# Minibinder design against a Mesotoga GrpB family protein

The target was a GrpB family protein from Mesotoga, possibly a single domain of it.

Target sequence: MRGKPVIVEEYSTAWPRLFKEEAERISASLNELQKTIEHIGSTAVPGLQAKPVIDIMIGVSSLEQADSCVPSIERTGYLYSPEHEDSMPERRYFERSGSEIYYHVHMVVFGSKFWKEHIFFRNYLR

The starting design, a 79-residue minibinder: MSEYPVKLFETAEEMVEEFPSSPGEKDFASREEDGKVVYFAYSYSNGEFKEYKATHDPEVDSSPEEIRERLEEALEALR

The two are predicted to dock like this:
């Protein structure tokens, strides 16, 4: 299970830009799908030391819609990782290694408990 | 509106002992506030969201590096 150590880094002012660029790439792959894309997790909080992972949350209308998006997300270079869906059936999860940072995508129903709690935690820290 | 309480711990050791090592969505971060390291963490599994906060107590806690290392080990069990 354990791989290389995860190291917390100082906040980088590049993280908002990296999020925005990646969100635009993903959004383009989803075409006209109605969705909301948010920067979540510790890298979404300016000034906070965090592991260097850009967490991207995509809110869609249903989990069936999230399932239909899997091929589109994978075409942008993400790996769909369903292995933990037993404990988190409300989320579809993807990951990608960028040249300087890792990206995690969490696709959930907009306005769901998962959505609201992650937005709340981010806003609480900001 | 603000219905998600953050559990406050008096020491980082107490927080680390309660932070789950089991599978689930987890993350943590830290920053310096007023010359002290403050830790924030969350976990989400089976529809339950938990939030954690602790201020480093140099009289009781292991070093900030050791505390972060233990939190990182918990994350490596799952992301």
């Amino acid at each position: 299970m354990r791989g290389k150590p995860v190291i917390v880094e100082e906040y980088s002012t590049a993280w908002p830009r990296l999020f925005k660029e990646e969100a635009e790439r993903i959004s383009a792959s989803l075409n006209e799908l109605q969705k909301t894309i948010e920067h979540i997790g510790s890298t979404a909080v300016p000034g906070l030391q965090a592991k260097p992972v850009i967490d991207i949350m995509i809110g869609v209308s249903s989990l069936e819609q999230a399932d239909s998006c899997v091929p589109s997300i994978e075409r942008t270079g993400y790996l769909y990782s369903p292995e933990h869906e037993d404990s988190m059936p409300e989320r579809r999860y993807f990951e990608r290694s960028g040249s300087e940072i890792y990206y995690h995508v969490h696709m959930v129903v907009f306005g769901s408990k998962f959505w609201k709690e992650h937005i709340f935690f981010r806003n609480y820290l900001r | 509106m603000s219905e998600y309480p953050v559990k406050l711990f008096e020491t980082a050791e107490e927080m680390v002992e309660e932070f789950p090592s089991s599978p689930g969505e987890k993350d943590f971060a830290s920053r310096e506030e007023d010359g002290k390291v403050v830790y924030f963490a969350y976990s989400y599994s089976n529809g339950e969201f938990k939030e954690y906060k602790a201020t480093h107590d140099p009289e009781v806690d292991s070093s900030p590096e050791e505390i972060r290392e233990r939190l990182e080990e918990a994350l490596e069990a799952l992301r």

The site combined the target's helical residues between K113 and L125, its loop segments K4–V8 and G47–K51, and residues including S42, E90 and R91. Every structure and binding effect described here was computed, and none was measured. Each candidate was made from the running best, initially the starting design, and compared with it.

Candidate 1. R79E was predicted to be neutral for binding. The binder's last residue had formed a salt bridge with target E95 and rested against H104, whereas glutamate found no lasting partner. Those contacts apparently contributed little, as is plausible at a flexible chain end. The edit was not kept.

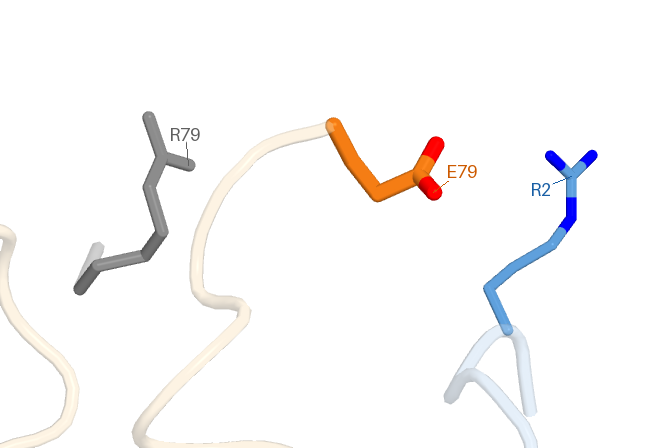
R79E near target R2, with the old binder overlaid on the new pose, the old side chain in gray, the new in orange and target residues in blue. Each close-up shows one of several predicted models, with close polar atoms joined by dashes; some don't hold up in repeat predictions, and the text doesn't count them.

Candidate 2. S2Y with D27W showed a loss in predicted affinity, and the binder could not be placed reliably. Loop residue S2 had only grazed target F120. D27, in the first strand, had hydrogen-bonded to target S42 and paired with target K51, though close to the like-charged D55. Tryptophan may have been too bulky for that polar spot, but the edits were not tested separately. Both were dropped.

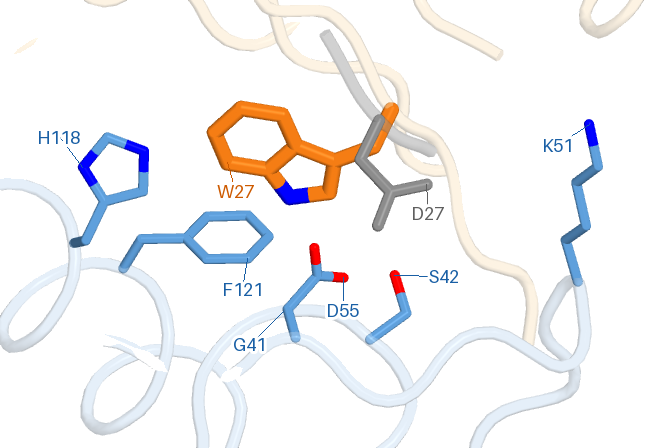
D27W with target S42, K51 and D55.

Candidate 3. E51L with R79F had no appreciable effect on modelled binding. In the binder's third strand, E51 had lain against target F121, and leucine reached F120 as well. F79 traded the arginine's contacts for packing against target V6. The new hydrophobic contacts brought no net benefit, and neither edit was kept.

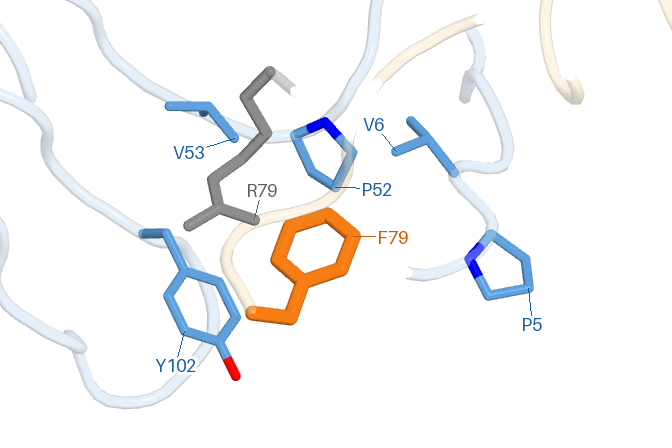
R79F near target P5, V6 and Y102, with the old binder overlaid on the new pose.

Candidate 4. E73A was neutral for predicted binding. Neither side chain at this position in the binder's second helix touched the target consistently, which probably explained the tolerance. The running best was unchanged.

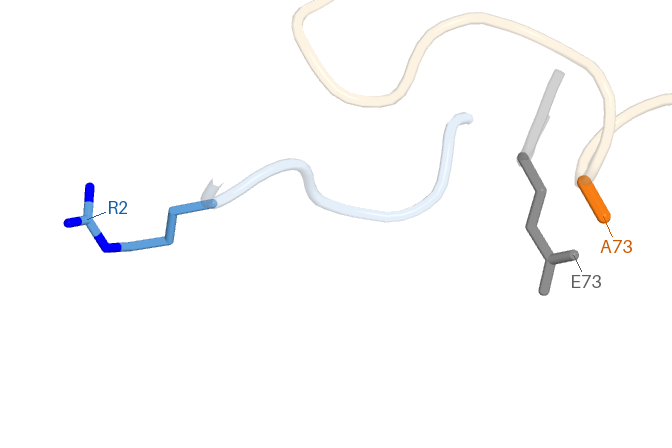
E73A with target R2.

Candidate 5. E51K gave a gain in computed affinity. Lysine preserved the packing against target F121 and added a salt bridge to E117. It probably suited the site because its hydrocarbon stem could lie against an aromatic ring while its positive tip met the neighbouring acid. This became the running best.

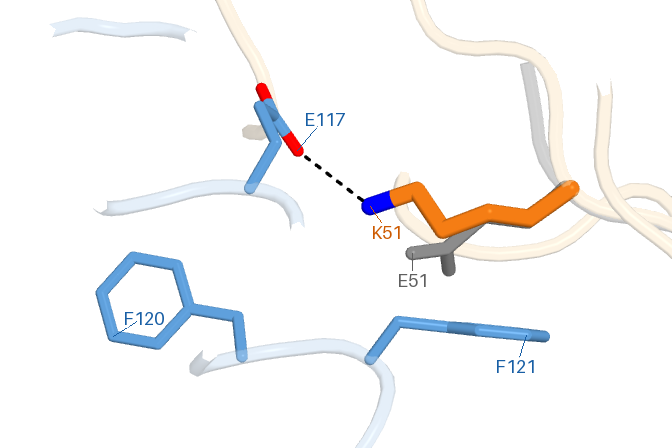
E51K with target E117, F120 and F121.

Candidate 6. S2K with K51L greatly weakened predicted binding and left no dependable model of the complex. In the running best, binder S2 had hydrogen-bonded to target E117, and binder K51 had formed a salt bridge with it. Replacing both partners of E117 may have been costly, although the loss could not be divided between the edits. Both were discarded.

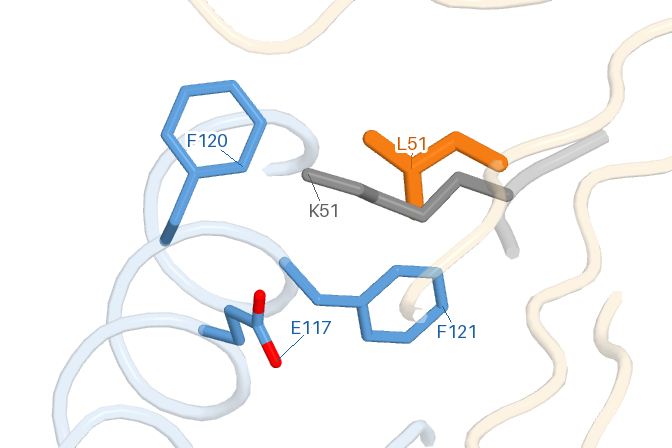
K51L with target E117, F120 and F121.

Candidate 7. K51Q was predicted to be unfavorable for binding. Glutamine packed against target F120 and F121 but, being uncharged, lost the salt bridge to E117. Contacts gained elsewhere did not compensate, which suggested that the positive charge mattered more than extra packing. Lysine was retained.

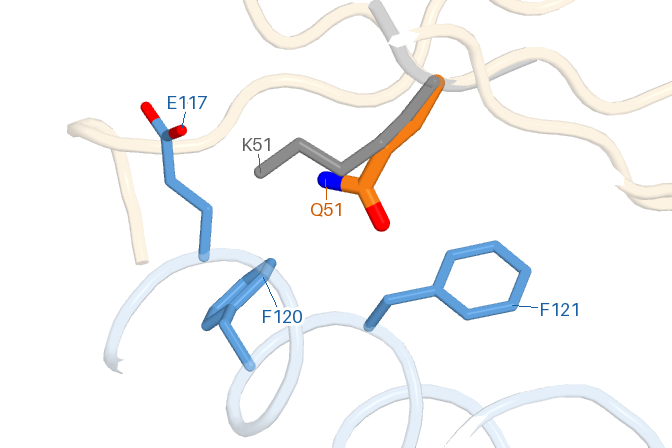
K51Q with target E117, F120 and F121.

Candidate 8. F49L produced a loss in modelled affinity. From the binder's third strand, phenylalanine had covered target E117, H118 and F121, while leucine touched only E117. Binder E25 also lost a hydrogen bond to H118. The shorter, branched side chain seemed unable to span this patch, and the edit was dropped.

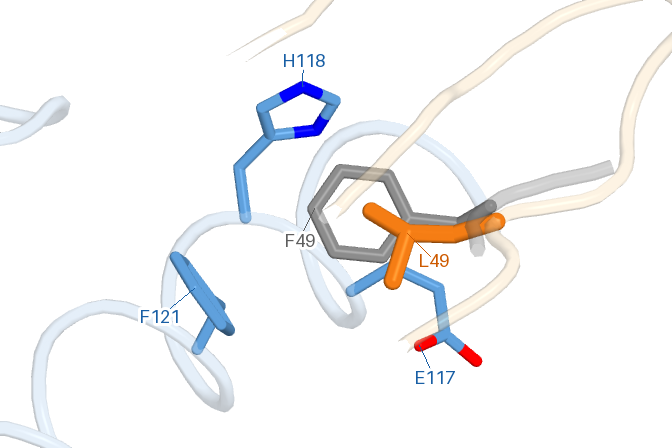
F49L with target E117, H118 and F121.

Candidate 9. R31I sharply weakened predicted binding, and the binder's placement became uncertain. This first-strand arginine had packed against target L48 and hydrogen-bonded to the backbone of L125. Isoleucine had neither the reach nor a side-chain hydrogen-bond donor, so an anchor was probably lost. Arginine stayed.

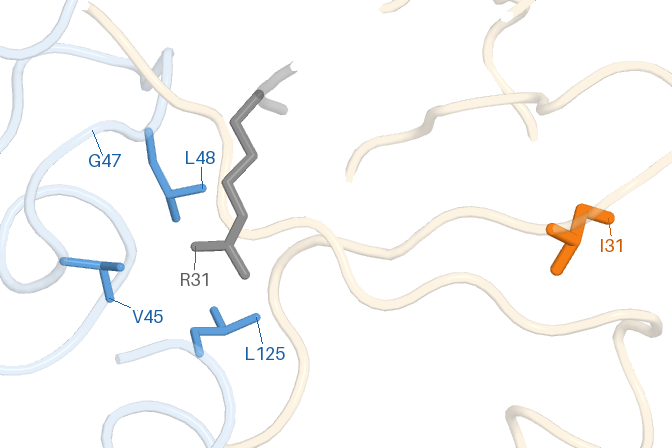
R31I near target L48 and L125, with the variant overlaid on the earlier design's pose.

Candidate 10. S22G with K51L was unfavorable for computed binding. Binder loop position 22 had no stable target contact before or after. L51 packed against target F120 and F121 without the E117 salt bridge, a likely cause of the loss, though glycine could also have loosened the loop. The milder decline than in candidate 6 hinted that S2K had done harm there. Neither edit was kept.

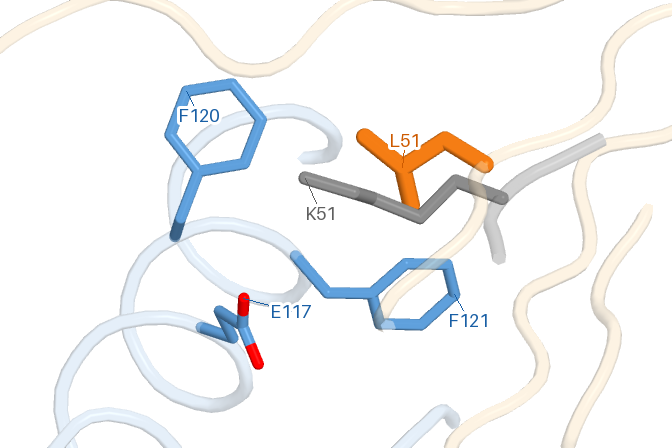
K51L with target E117, F120 and F121.

Candidate 11. F49M brought a gain in predicted affinity. Methionine kept contact with target E117, H118 and F121, which leucine had failed to do. Elsewhere, binder Y4 picked up target F120, and binder E25 exchanged packing against M88 for H118. A long, flexible side chain may have fitted this helical surface better than a rigid ring. This became the running best.

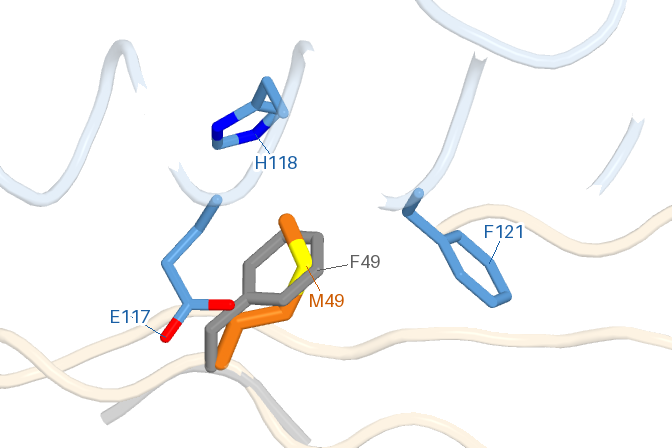
F49M with target E117, H118 and F121.

Candidate 12. A77E weakened modelled binding. Neither residue, late in the binder's second helix, made a persistent target contact. Binder Y44 stopped packing against target E90, but the contacts gave no direct explanation for the loss. The edit was set aside.

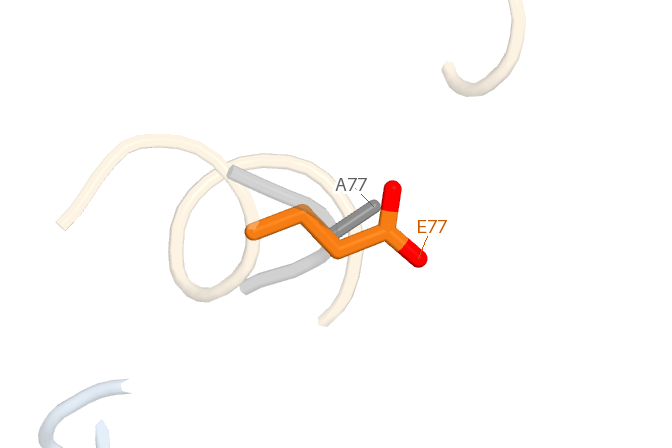
A77E, with no target residue close enough to be drawn.

Candidate 13. L8E with A77E was predicted to be favorable for binding. Binder loop residue L8 had just brushed target Y124, and neither new glutamate engaged the target steadily. Since A77E alone had been unfavorable, the gain pointed to L8E, at least in this pairing. Replacing a little-used hydrophobic residue with a polar one may have helped, but no new contact accounted for it. Both edits entered the running best.

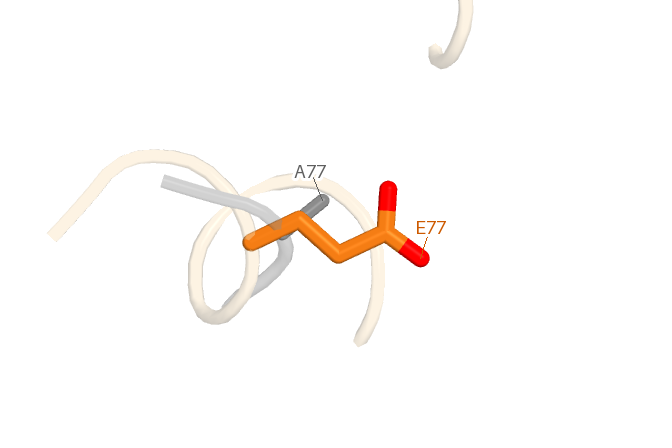
A77E, with no target residue near enough to be shown.

Candidate 14. K51Q with L75F caused a large loss in computed affinity. Glutamine again gave up the salt bridge to target E117. In the binder's second helix, L75 had packed against target V6, whereas phenylalanine met the target's K51 instead. Binder N46 also lost its backbone hydrogen bond to target S87. K51Q alone had cost less in an earlier design, so the larger ring probably added to the damage. Both edits were dropped.

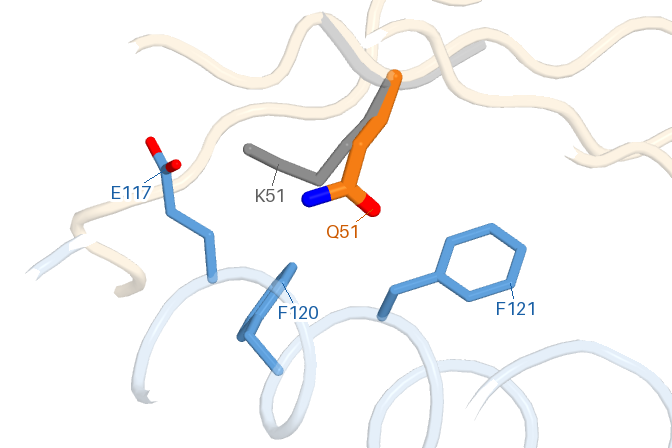
K51Q with target E117, F120 and F121.

Candidate 15. K7E had essentially no effect on predicted binding. This binder loop position lacked a regular target partner with either charge, consistent with its indifference to the reversal. The edit was not carried forward.

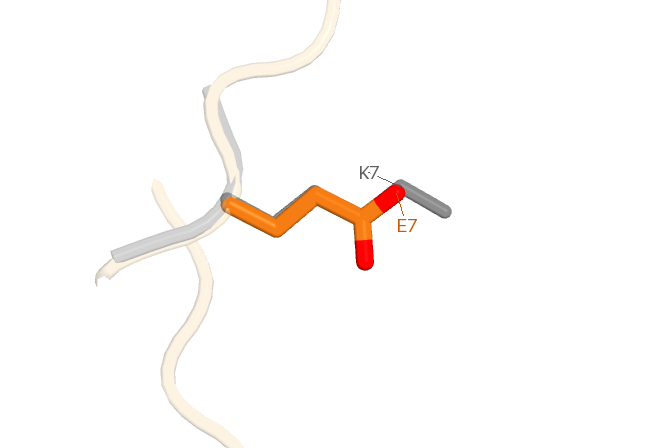
K7E, with no target residue within drawing range.

Candidate 16. V6M was unfavorable for modelled binding. Both side chains packed against target Y124 from a binder loop. With methionine, however, binder F40 lost its contact with Y124, Y44 its packing against target E90, and E25 its salt bridge to target R91. The longer side chain may have nudged the binder out of its fit, and valine was retained.

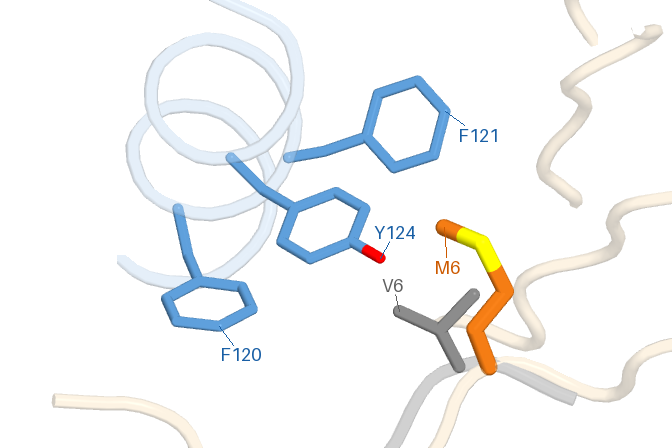
V6M with target F120, F121 and Y124.

Candidate 17. L71F gave no real change in predicted affinity. Neither residue in the binder's second helix contacted the target steadily. Binder E25 lost its salt bridge to target R91 here too and gained packing against H106, suggesting that this bridge was dispensable. The edit was not kept.

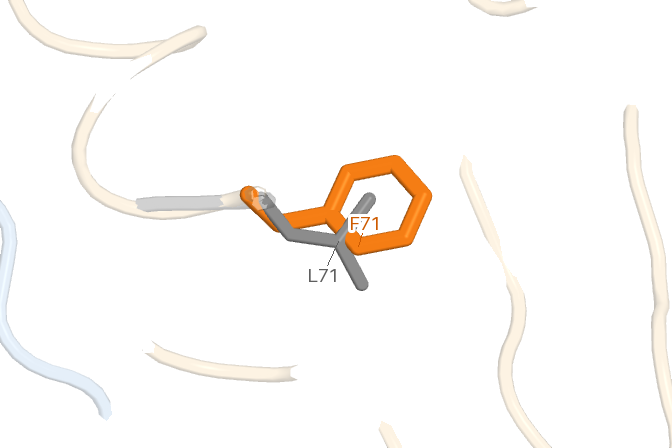
L71F, with no target residue close enough to appear.

The best design overall was candidate 13, carrying L8E, F49M, E51K and A77E. It had a confidently modelled interface and was predicted to bind far better than the starting design.

Final sequence: MSEYPVKEFETAEEMVEEFPSSPGEKDFASREEDGKVVYFAYSYSNGEMKKYKATHDPEVDSSPEEIRERLEEALEELR

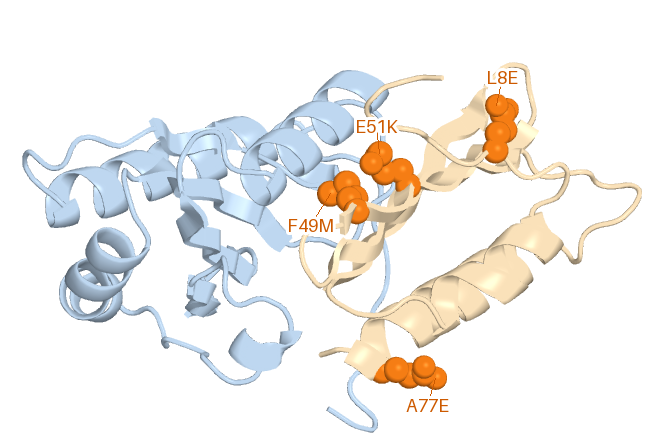
The final complex, with the target in pale blue, the binder in pale orange and the side chains that differ from the start as orange spheres.

The predictions favored a binder closely fitted to the target helix bearing E117, H118, F120 and F121. Binder position 51 did best with lysine, which combined aromatic packing with a salt bridge to target E117. Position 49 needed enough reach to cover target E117, H118 and F121, with methionine preferred to phenylalanine. Arginine at binder position 31 appeared to anchor target L48 and L125, and compact valine at position 6 suited target Y124.

The final model also used binder Y4, F40, Y42 and Y44 against the target helix, and backbone hydrogen bonds from binder S30, E72 and E76 contacts with target Q49, V8 and V6, respectively, though none of these positions was edited. Evidence from paired edits more tentatively favored binder S2, D27 and L75, along with glutamate at position 8. The predictions argued against removing the positive charge at 51, shortening the side chains at 31 or 49, lengthening the one at 6, and probably placing bulky rings at 27 or 75. The edits tried at binder positions 7, 71, 73 and 79 made little predicted difference.